Fitting a minibinder to a DksA-type protein

The surface covered by this binder ran from a charged helical stretch, across hydrophobic strand residues and a cysteine-bearing loop, to the last helix of the target, a DksA C4-type domain-containing protein from Candidatus Diapherotrites.

The target sequence: MDEWERRKLDMIRRGHKNRVEYLESLKEKVLPSQIKRIQQNDKSVKKDLVLAHWMDWDTLYEWSQTLKVNAKGADCILCDKEMPNGMTINDKFVCENCFLKIKNME

The starting binder, with 92 residues and three helices: GKKKVKAEYLSGMEFANKKELEILRKEEISEEELEKIYEKAKKRTLRRAKKYLKEMGKYSEKEIERKLKGMKELSELYMEKSLKEFRKMLKQ

Predicted starting complex, target first:
Amino acid sequence: MDEWERRKLDMIRRGHKNRVEYLESLKEKVLPSQIKRIQQNDKSVKKDLVLAHWMDWDTLYEWSQTLKVNAKGADCILCDKEMPNGMTINDKFVCENCFLKIKNME
Amino acid sequence: GKKKVKAEYLSGMEFANKKELEILRKEEISEEELEKIYEKAKKRTLRRAKKYLKEMGKYSEKEIERKLKGMKELSELYMEKSLKEFRKMLKQ
């Protein structure tokens, strides 16, 4: 049993299924580049994240290890380029470059 | 702070996470107020996306409209998912 499965089961046994649900949705809130930094144990990324109060680093790190960053590319709905990193929901993909440009636009 | 948290979930391109929703609940924001906040964020995101697509300079007006429709659908899915989570939180 890997460390993430152990932590998930522990949270469920302690009545914290809501925390597991939070973590499973978190991949849609954290940028691929931020996930990669978490996977690399770069704790400085925390200052750029909005996390639940109960989140400790070890939980975040182990959660990140279950994720694939830089998977096969997908076509961005905005720029039409095949991009390796971005945000996807319901088969719609926005690459990280387009996402950040729109989010940070004045 | 609270300003930074608001900016992230108000993008119209993100779900509000549970921490963001907890802050809104402590501030006594109603479900209707959250929906209005997300509608404003959706409108802002679509305006920004339109400007961005125009500045790229490689799409016709028809292509821009199609892309904006896709962005609208995505933003509405984010809003709905956040509202579902907020409603669950209110039942506790």

Every binding verdict here came from computation on predicted structures, with nothing measured. Each step mutated the running best; mutated residues always belong to the binder, and the partners they touched to the target.

1. E14→Q changed a loop glutamate that paired with target K29 and K103, and L74→F a helix 3 leucine lying against I89 and K92. This variant was thought better able to bind, and became the running best. The pose shifted: Q14 hydrogen-bonded to Q34, K103 and the K29 backbone, while F74 also reached M87, V94 and F99. Either the polar network or the fuller hydrophobic cover could have helped.

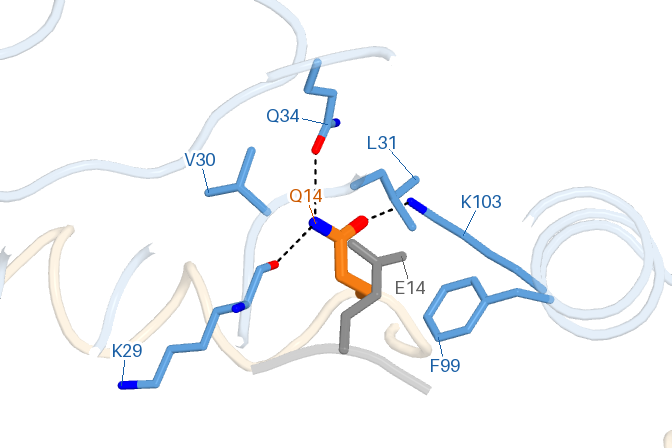
E14→Q near target K29, Q34 and K103, with the old side chain gray, the new orange and target residues blue. Throughout, dashed lines are the polar contacts of just the one model drawn; the discussion ignores those that don't recur across predictions.

2. In helix 2, R48→W replaced an arginine bonded to the backbone of target I102, K103 and M105, and M56→I a methionine touching C79. The computed guess was unchanged binding, so neither was kept. I56 only grazed L78, but W48 lay against all three of arginine's partners, perhaps offsetting lost hydrogen bonds.

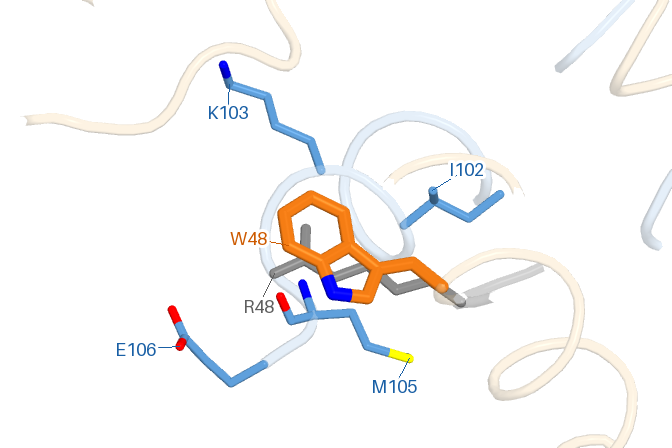
R48→W beside target I102, K103 and M105.

3. E8→D shortened a loop residue on target A52, and K81→A replaced a helix 3 lysine paired with E28. With these swapped in, the design was predicted to bind just like the running best, which stayed. D8 retained A52 and A81 lost the salt bridge, suggesting that bridge was dispensable.

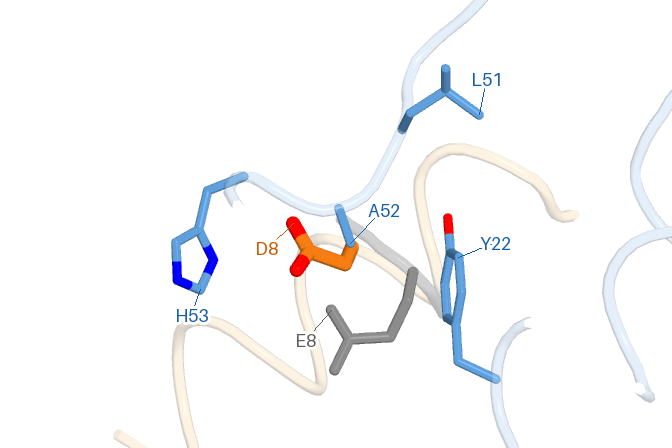
E8→D near target A52 and H53.

4. K6→L changed a loop lysine on target H53; R25→M in helix 1 and K58→Y in a loop changed residues grazing K47 and V50, and C79, respectively. Predicted engagement remained steady, and nothing was retained. None of the replacements made firm contact, so these positions seemed peripheral in this pose.

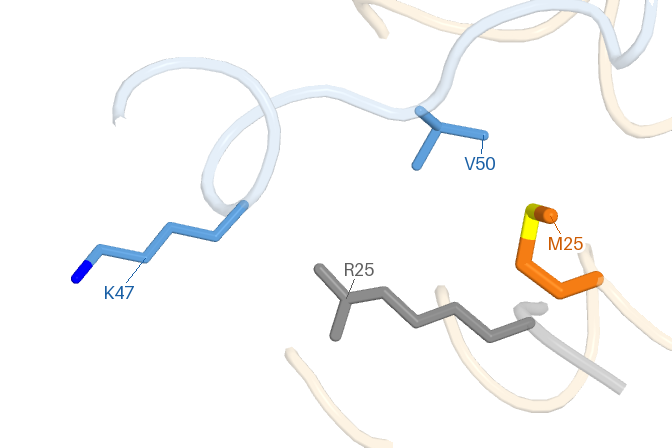
R25→M beside target K47 and V50.

5. K6→I again replaced the lysine on target H53, and E73→R reversed a helix 3 charge paired with K92. The computed verdict was neutral for binding, leaving the running best in place. The pose shifted, I6 lost contact and R73 merely brushed N90. The contacts did not explain this tolerance.

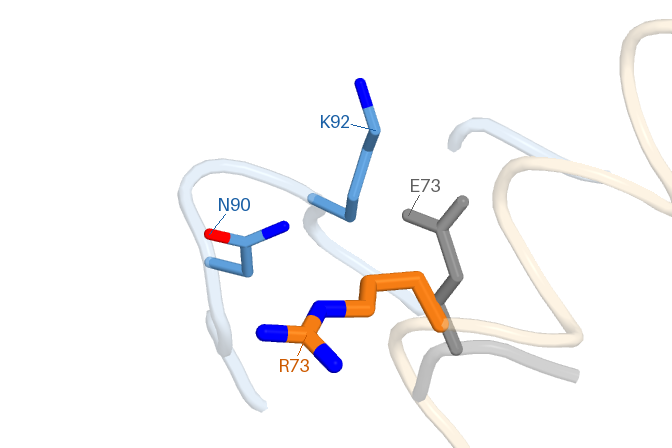
E73→R near target N90 and K92.

6. Along helix 3, F74→W enlarged the ring on the target's strands, while E85→D and K88→R altered partners of K29 and E21. The variant was thought just as able to bind, and was set aside. W74 added hydrogen bonds to the M87 and K92 backbones, D85 kept its salt bridge and R88 did not. Gains and losses may have cancelled.

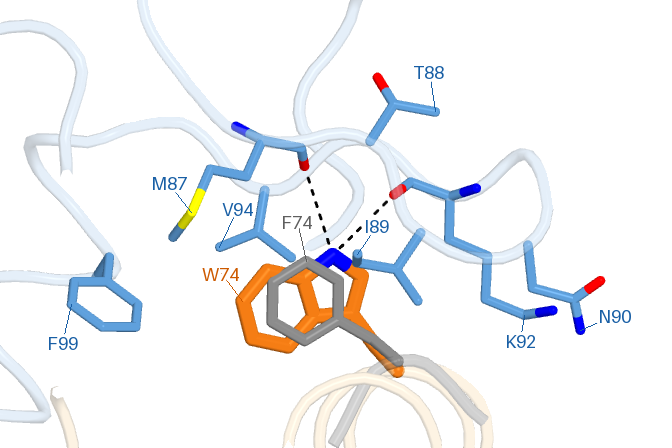
F74→W among target M87, I89, K92 and V94.

7. K6→N and F74→Y revisited the residues on target H53 and the strand patch. The prediction was that they left binding unchanged, and neither was adopted. N6 grazed H53, while Y74 kept most of the packing and bonded to the M87 backbone. The patch apparently accepted various aromatic rings.

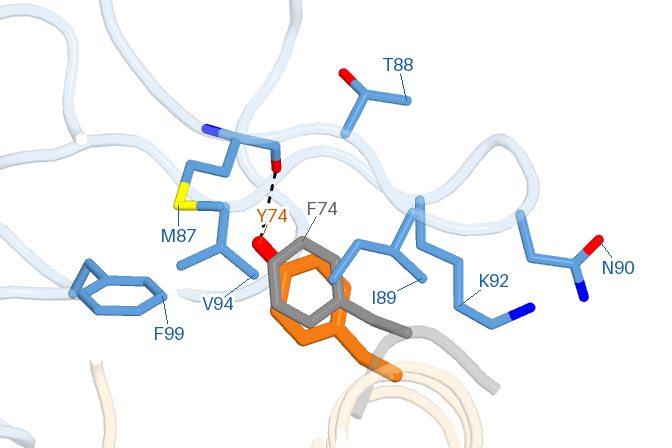
F74→Y among target M87, I89, K92 and V94.

8. Y59→L replaced a loop tyrosine bonded to target L78, C79 and D80. In helix 3, Y78→N changed a ring on M87 and I89, and E85→D a partner of S25 and K29. Once these were swapped in, modelled binding matched the running best, which stood. N78 still touched I89, but L59 let go and D85 nearly did; why this cost so little was unclear.

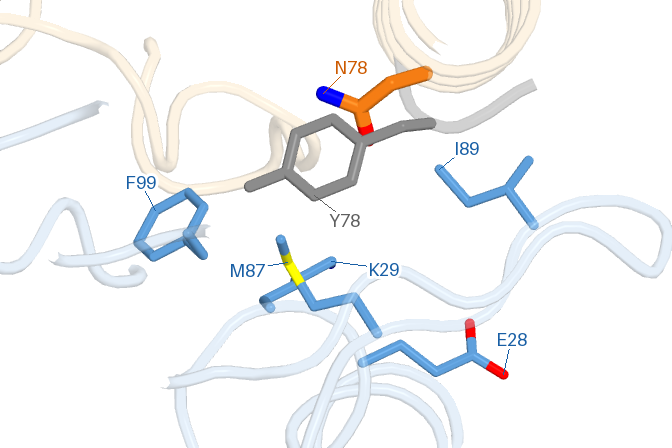
Y78→N near target K29, M87 and I89.

9. E8→K reversed the charge beside target A52, K18→S changed a helix 1 residue with no steady partner, and L77→D a helix 3 leucine on I89 and N90. Predicted engagement intensified, and all three were carried forward. K8 moved to H53, S18 stayed free and D77 kept both neighbours. Binder Y78 gained a hydrogen bond to the K29 backbone, so the benefit may have been indirect.

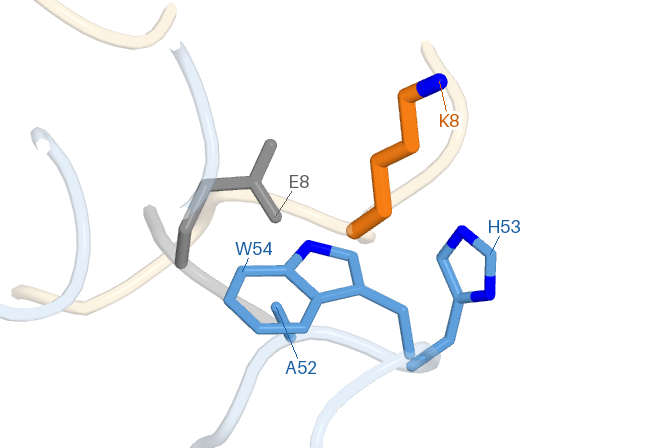
E8→K near target A52 and H53, with the old binder laid onto the new pose.

10. R48→K changed the arginine gripping the end of the target's last helix, and S82→G a helix 3 serine without a partner. The computed verdict was stabilizing for binding, and both joined the running best. K48 kept its packing and the M105 backbone bond, while binder K8 and Y9 settled against target Y22, with Y9 also reaching L26. That distant loop adjustment may have supplied the gain.

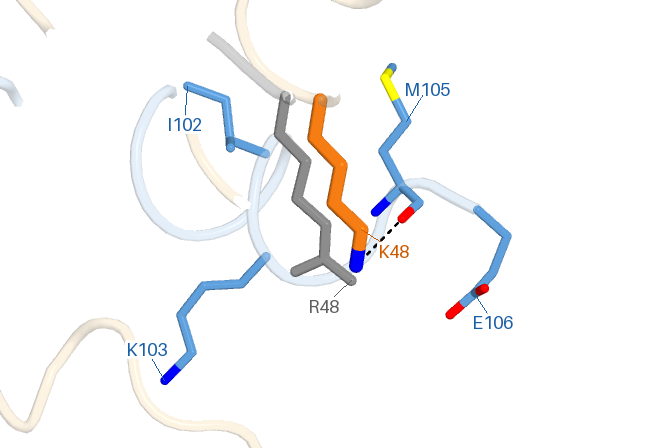
R48→K beside target I102, K103 and M105.

11. F15→V shrank a loop residue on target F99, and K48→N shortened the lysine on I102 and M105. The variant was thought far less able to bind, and was dropped. N48 kept both neighbours, but V15 left F99 and the binder's early loop rearranged. Losing the ring was a plausible cause, though not isolated.

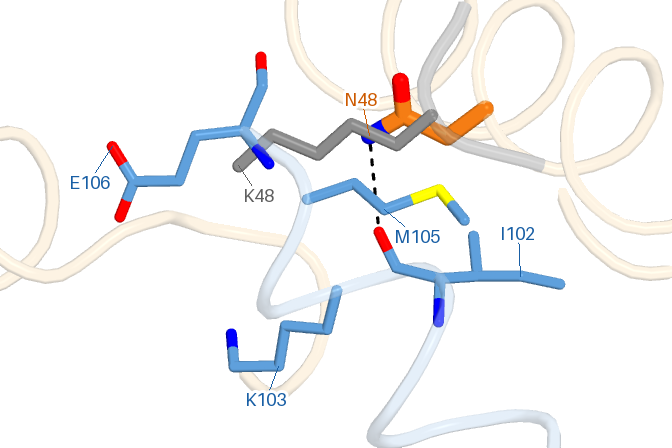
K48→N beside target I102 and M105.

12. In the early loop, L10→D changed a residue grazing target K29, and M13→F one resting on V50; G70→R replaced a helix 3 glycine near I77 and K92. The computed guess was weaker binding, so none survived. D10 brushed Y22, F13 lost V50 and R70 met I77. Binder Y9 lost Y22 and L26, again suggesting an unsettled loop.

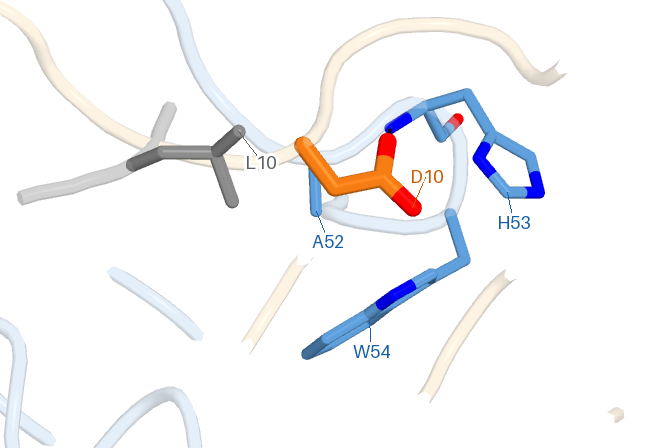
L10→D near target A52, H53 and W54, with the old binder laid onto the new pose.

13. Q14→S shortened the glutamine linking target K29, Q34 and K103. R25→V replaced an arginine by then bonded to the K47 and L49 backbones, and E73→Q neutralized K92's partner. These swaps gave a far weaker predicted binder, which was discarded. In a shifted pose, S14 hardly reached the target, V25 lost contact and Q73 kept only packing. Removing several polar anchors together probably explained it.

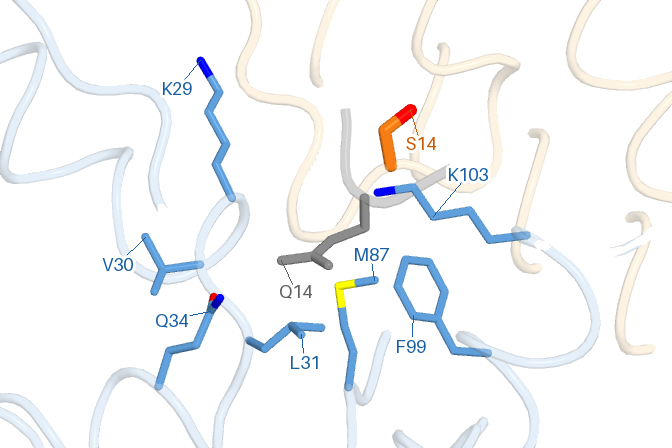
Q14→S near target K29, Q34, F99 and K103.

14. F74→K replaced the ring on the strand patch, and E85→K the glutamate paired with target K29. Predicted engagement faded sharply, and the running best stood. The pose shifted, K74 moved to N90, and K85 sat close to the similarly charged K29. Lost hydrophobic packing and repulsion probably both contributed.

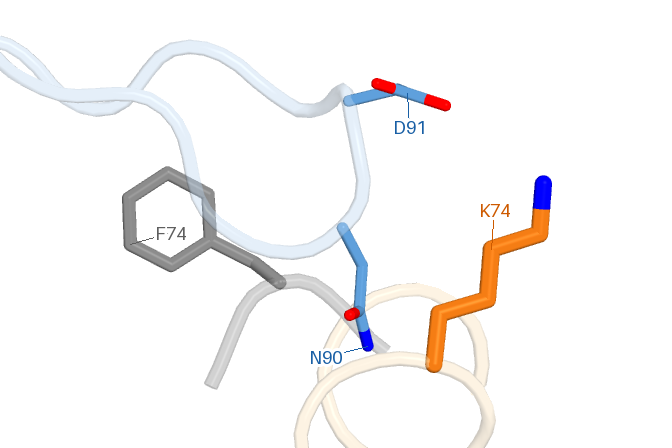
F74→K near target N90 and D91, with the old binder laid onto the new pose.

15. F74→K came next with Y78→E, replacing a tyrosine touching target M87, I89 and the K29 backbone. The computed verdict was strongly destabilizing for binding, and both were rejected. The pose shifted again, K74 paired with D91 and E78 had no steady partner. A salt bridge apparently could not replace two rings on a hydrophobic surface.

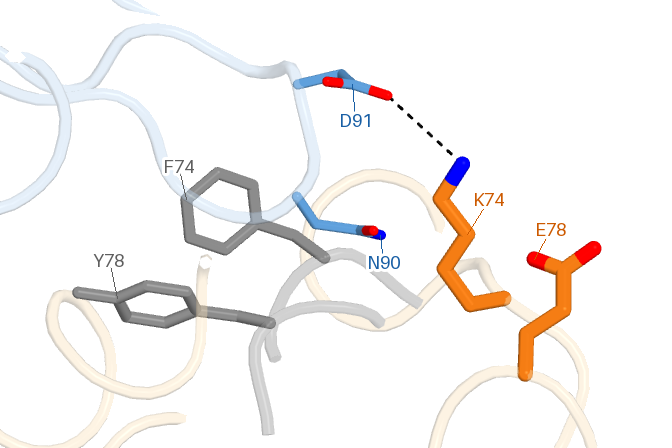
F74→K and Y78→E with target N90 and D91, the old binder laid onto the new pose.

16. K8→E changed the lysine on target Y22 and A52, G70→E the glycine near I77 and K92, and M79→E a helix 3 residue without a partner. The variant was thought less able to bind, and was not kept. E70 paired with K92, but E8 and E79 made no steady contact. The lost loop packing may have outweighed the new bridge.

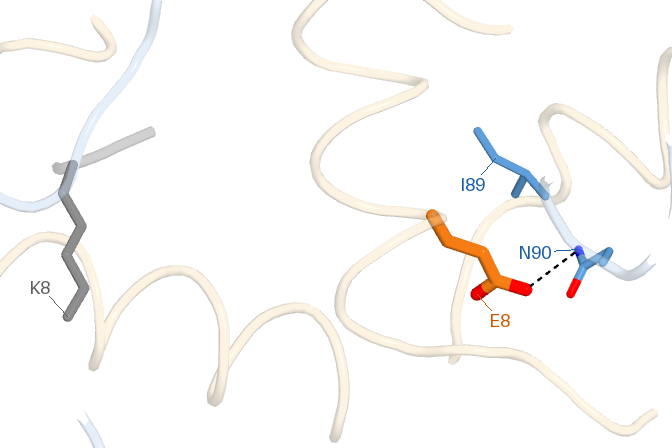
K8→E with target I89 and N90, the old binder laid onto the new pose.

17. L21→W enlarged a helix 1 residue on target D48, Y59→I replaced the tyrosine bonded to L78, C79 and D80, and G70→Y the glycine near I77. The prediction was much weaker binding, and none was retained. Y70 rested on I77 and K92, while W21 and I59 lost contact. Since leucine had been tolerated at 59, bulk at 21 or 70 seemed the likelier cause.

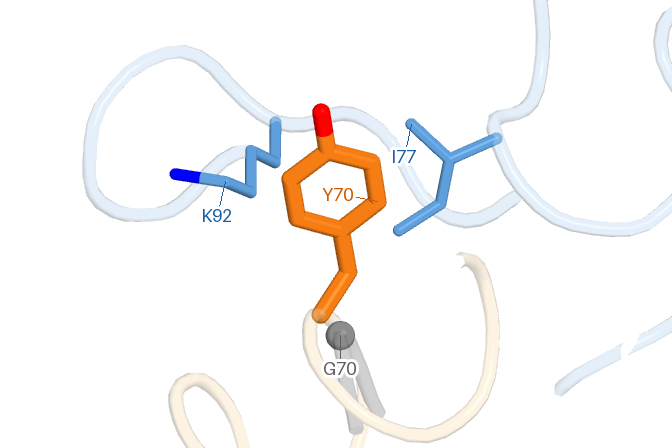
G70→Y beside target I77 and K92.

18. Q14→D changed the glutamine bonded to target K29 and Q34. In helix 2, K51→R changed a neighbour of M105, and Y52→R a ring on C98, K101, I102 and M105. With these swapped in, the binder ended up weaker in prediction, and was set aside. R51 bonded to the E106 backbone, but D14 lost K29 and Q34, and R52 lost I102 and M105 while sitting near K101. Shorter reach, poorer packing and repulsion could all have mattered.

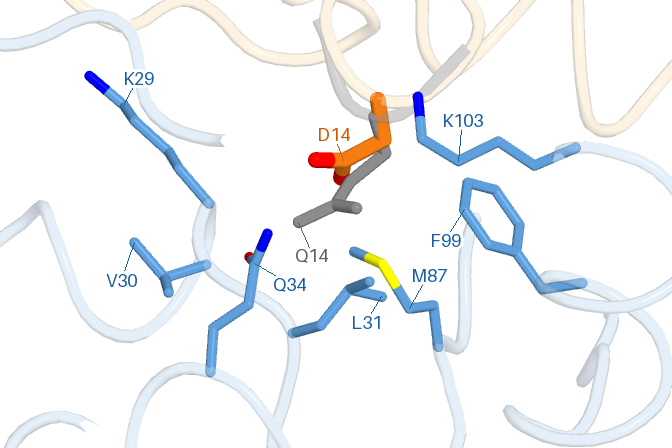
Q14→D near target K29, Q34, F99 and K103.

The overall best emerged from step 10, carrying E8→K, E14→Q, K18→S, R48→K, L74→F, L77→D and S82→G. It was predicted to bind far better than the start, with a confidently modelled interface.

Its sequence: GKKKVKAKYLSGMQFANSKELEILRKEEISEEELEKIYEKAKKRTLRKAKKYLKEMGKYSEKEIERKLKGMKEFSEDYMEKGLKEFRKMLKQ

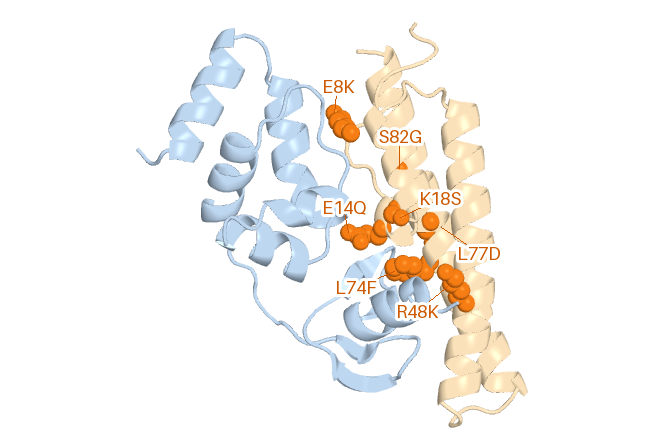
The final complex, with the target pale blue, the binder pale orange and changed side chains as orange spheres.

Because mutations always came in groups, preferences at single positions remained inferences. The predictions favored an aromatic ring at binder position 74, covering target M87, I89 and V94, and glutamine at 14, long enough to hydrogen-bond with K29 and Q34. On the target's last helix, they favored binder rings F15 and Y52, with a long side chain at 48, lysine in the best design. They also favored an early loop seated with binder K8 and Y9 against target Y22, and M13 against V50. Binder R25 held the target backbone, and an acid at 85 complemented target K29.

Designs fared worse in prediction when they carried lysine at 74, shorter residues at 14 or 15, a large replacement for binder G70, or positive charges at 85 or 52 facing target lysines. Binder positions 6, 58, 81 and 88 appeared more forgiving.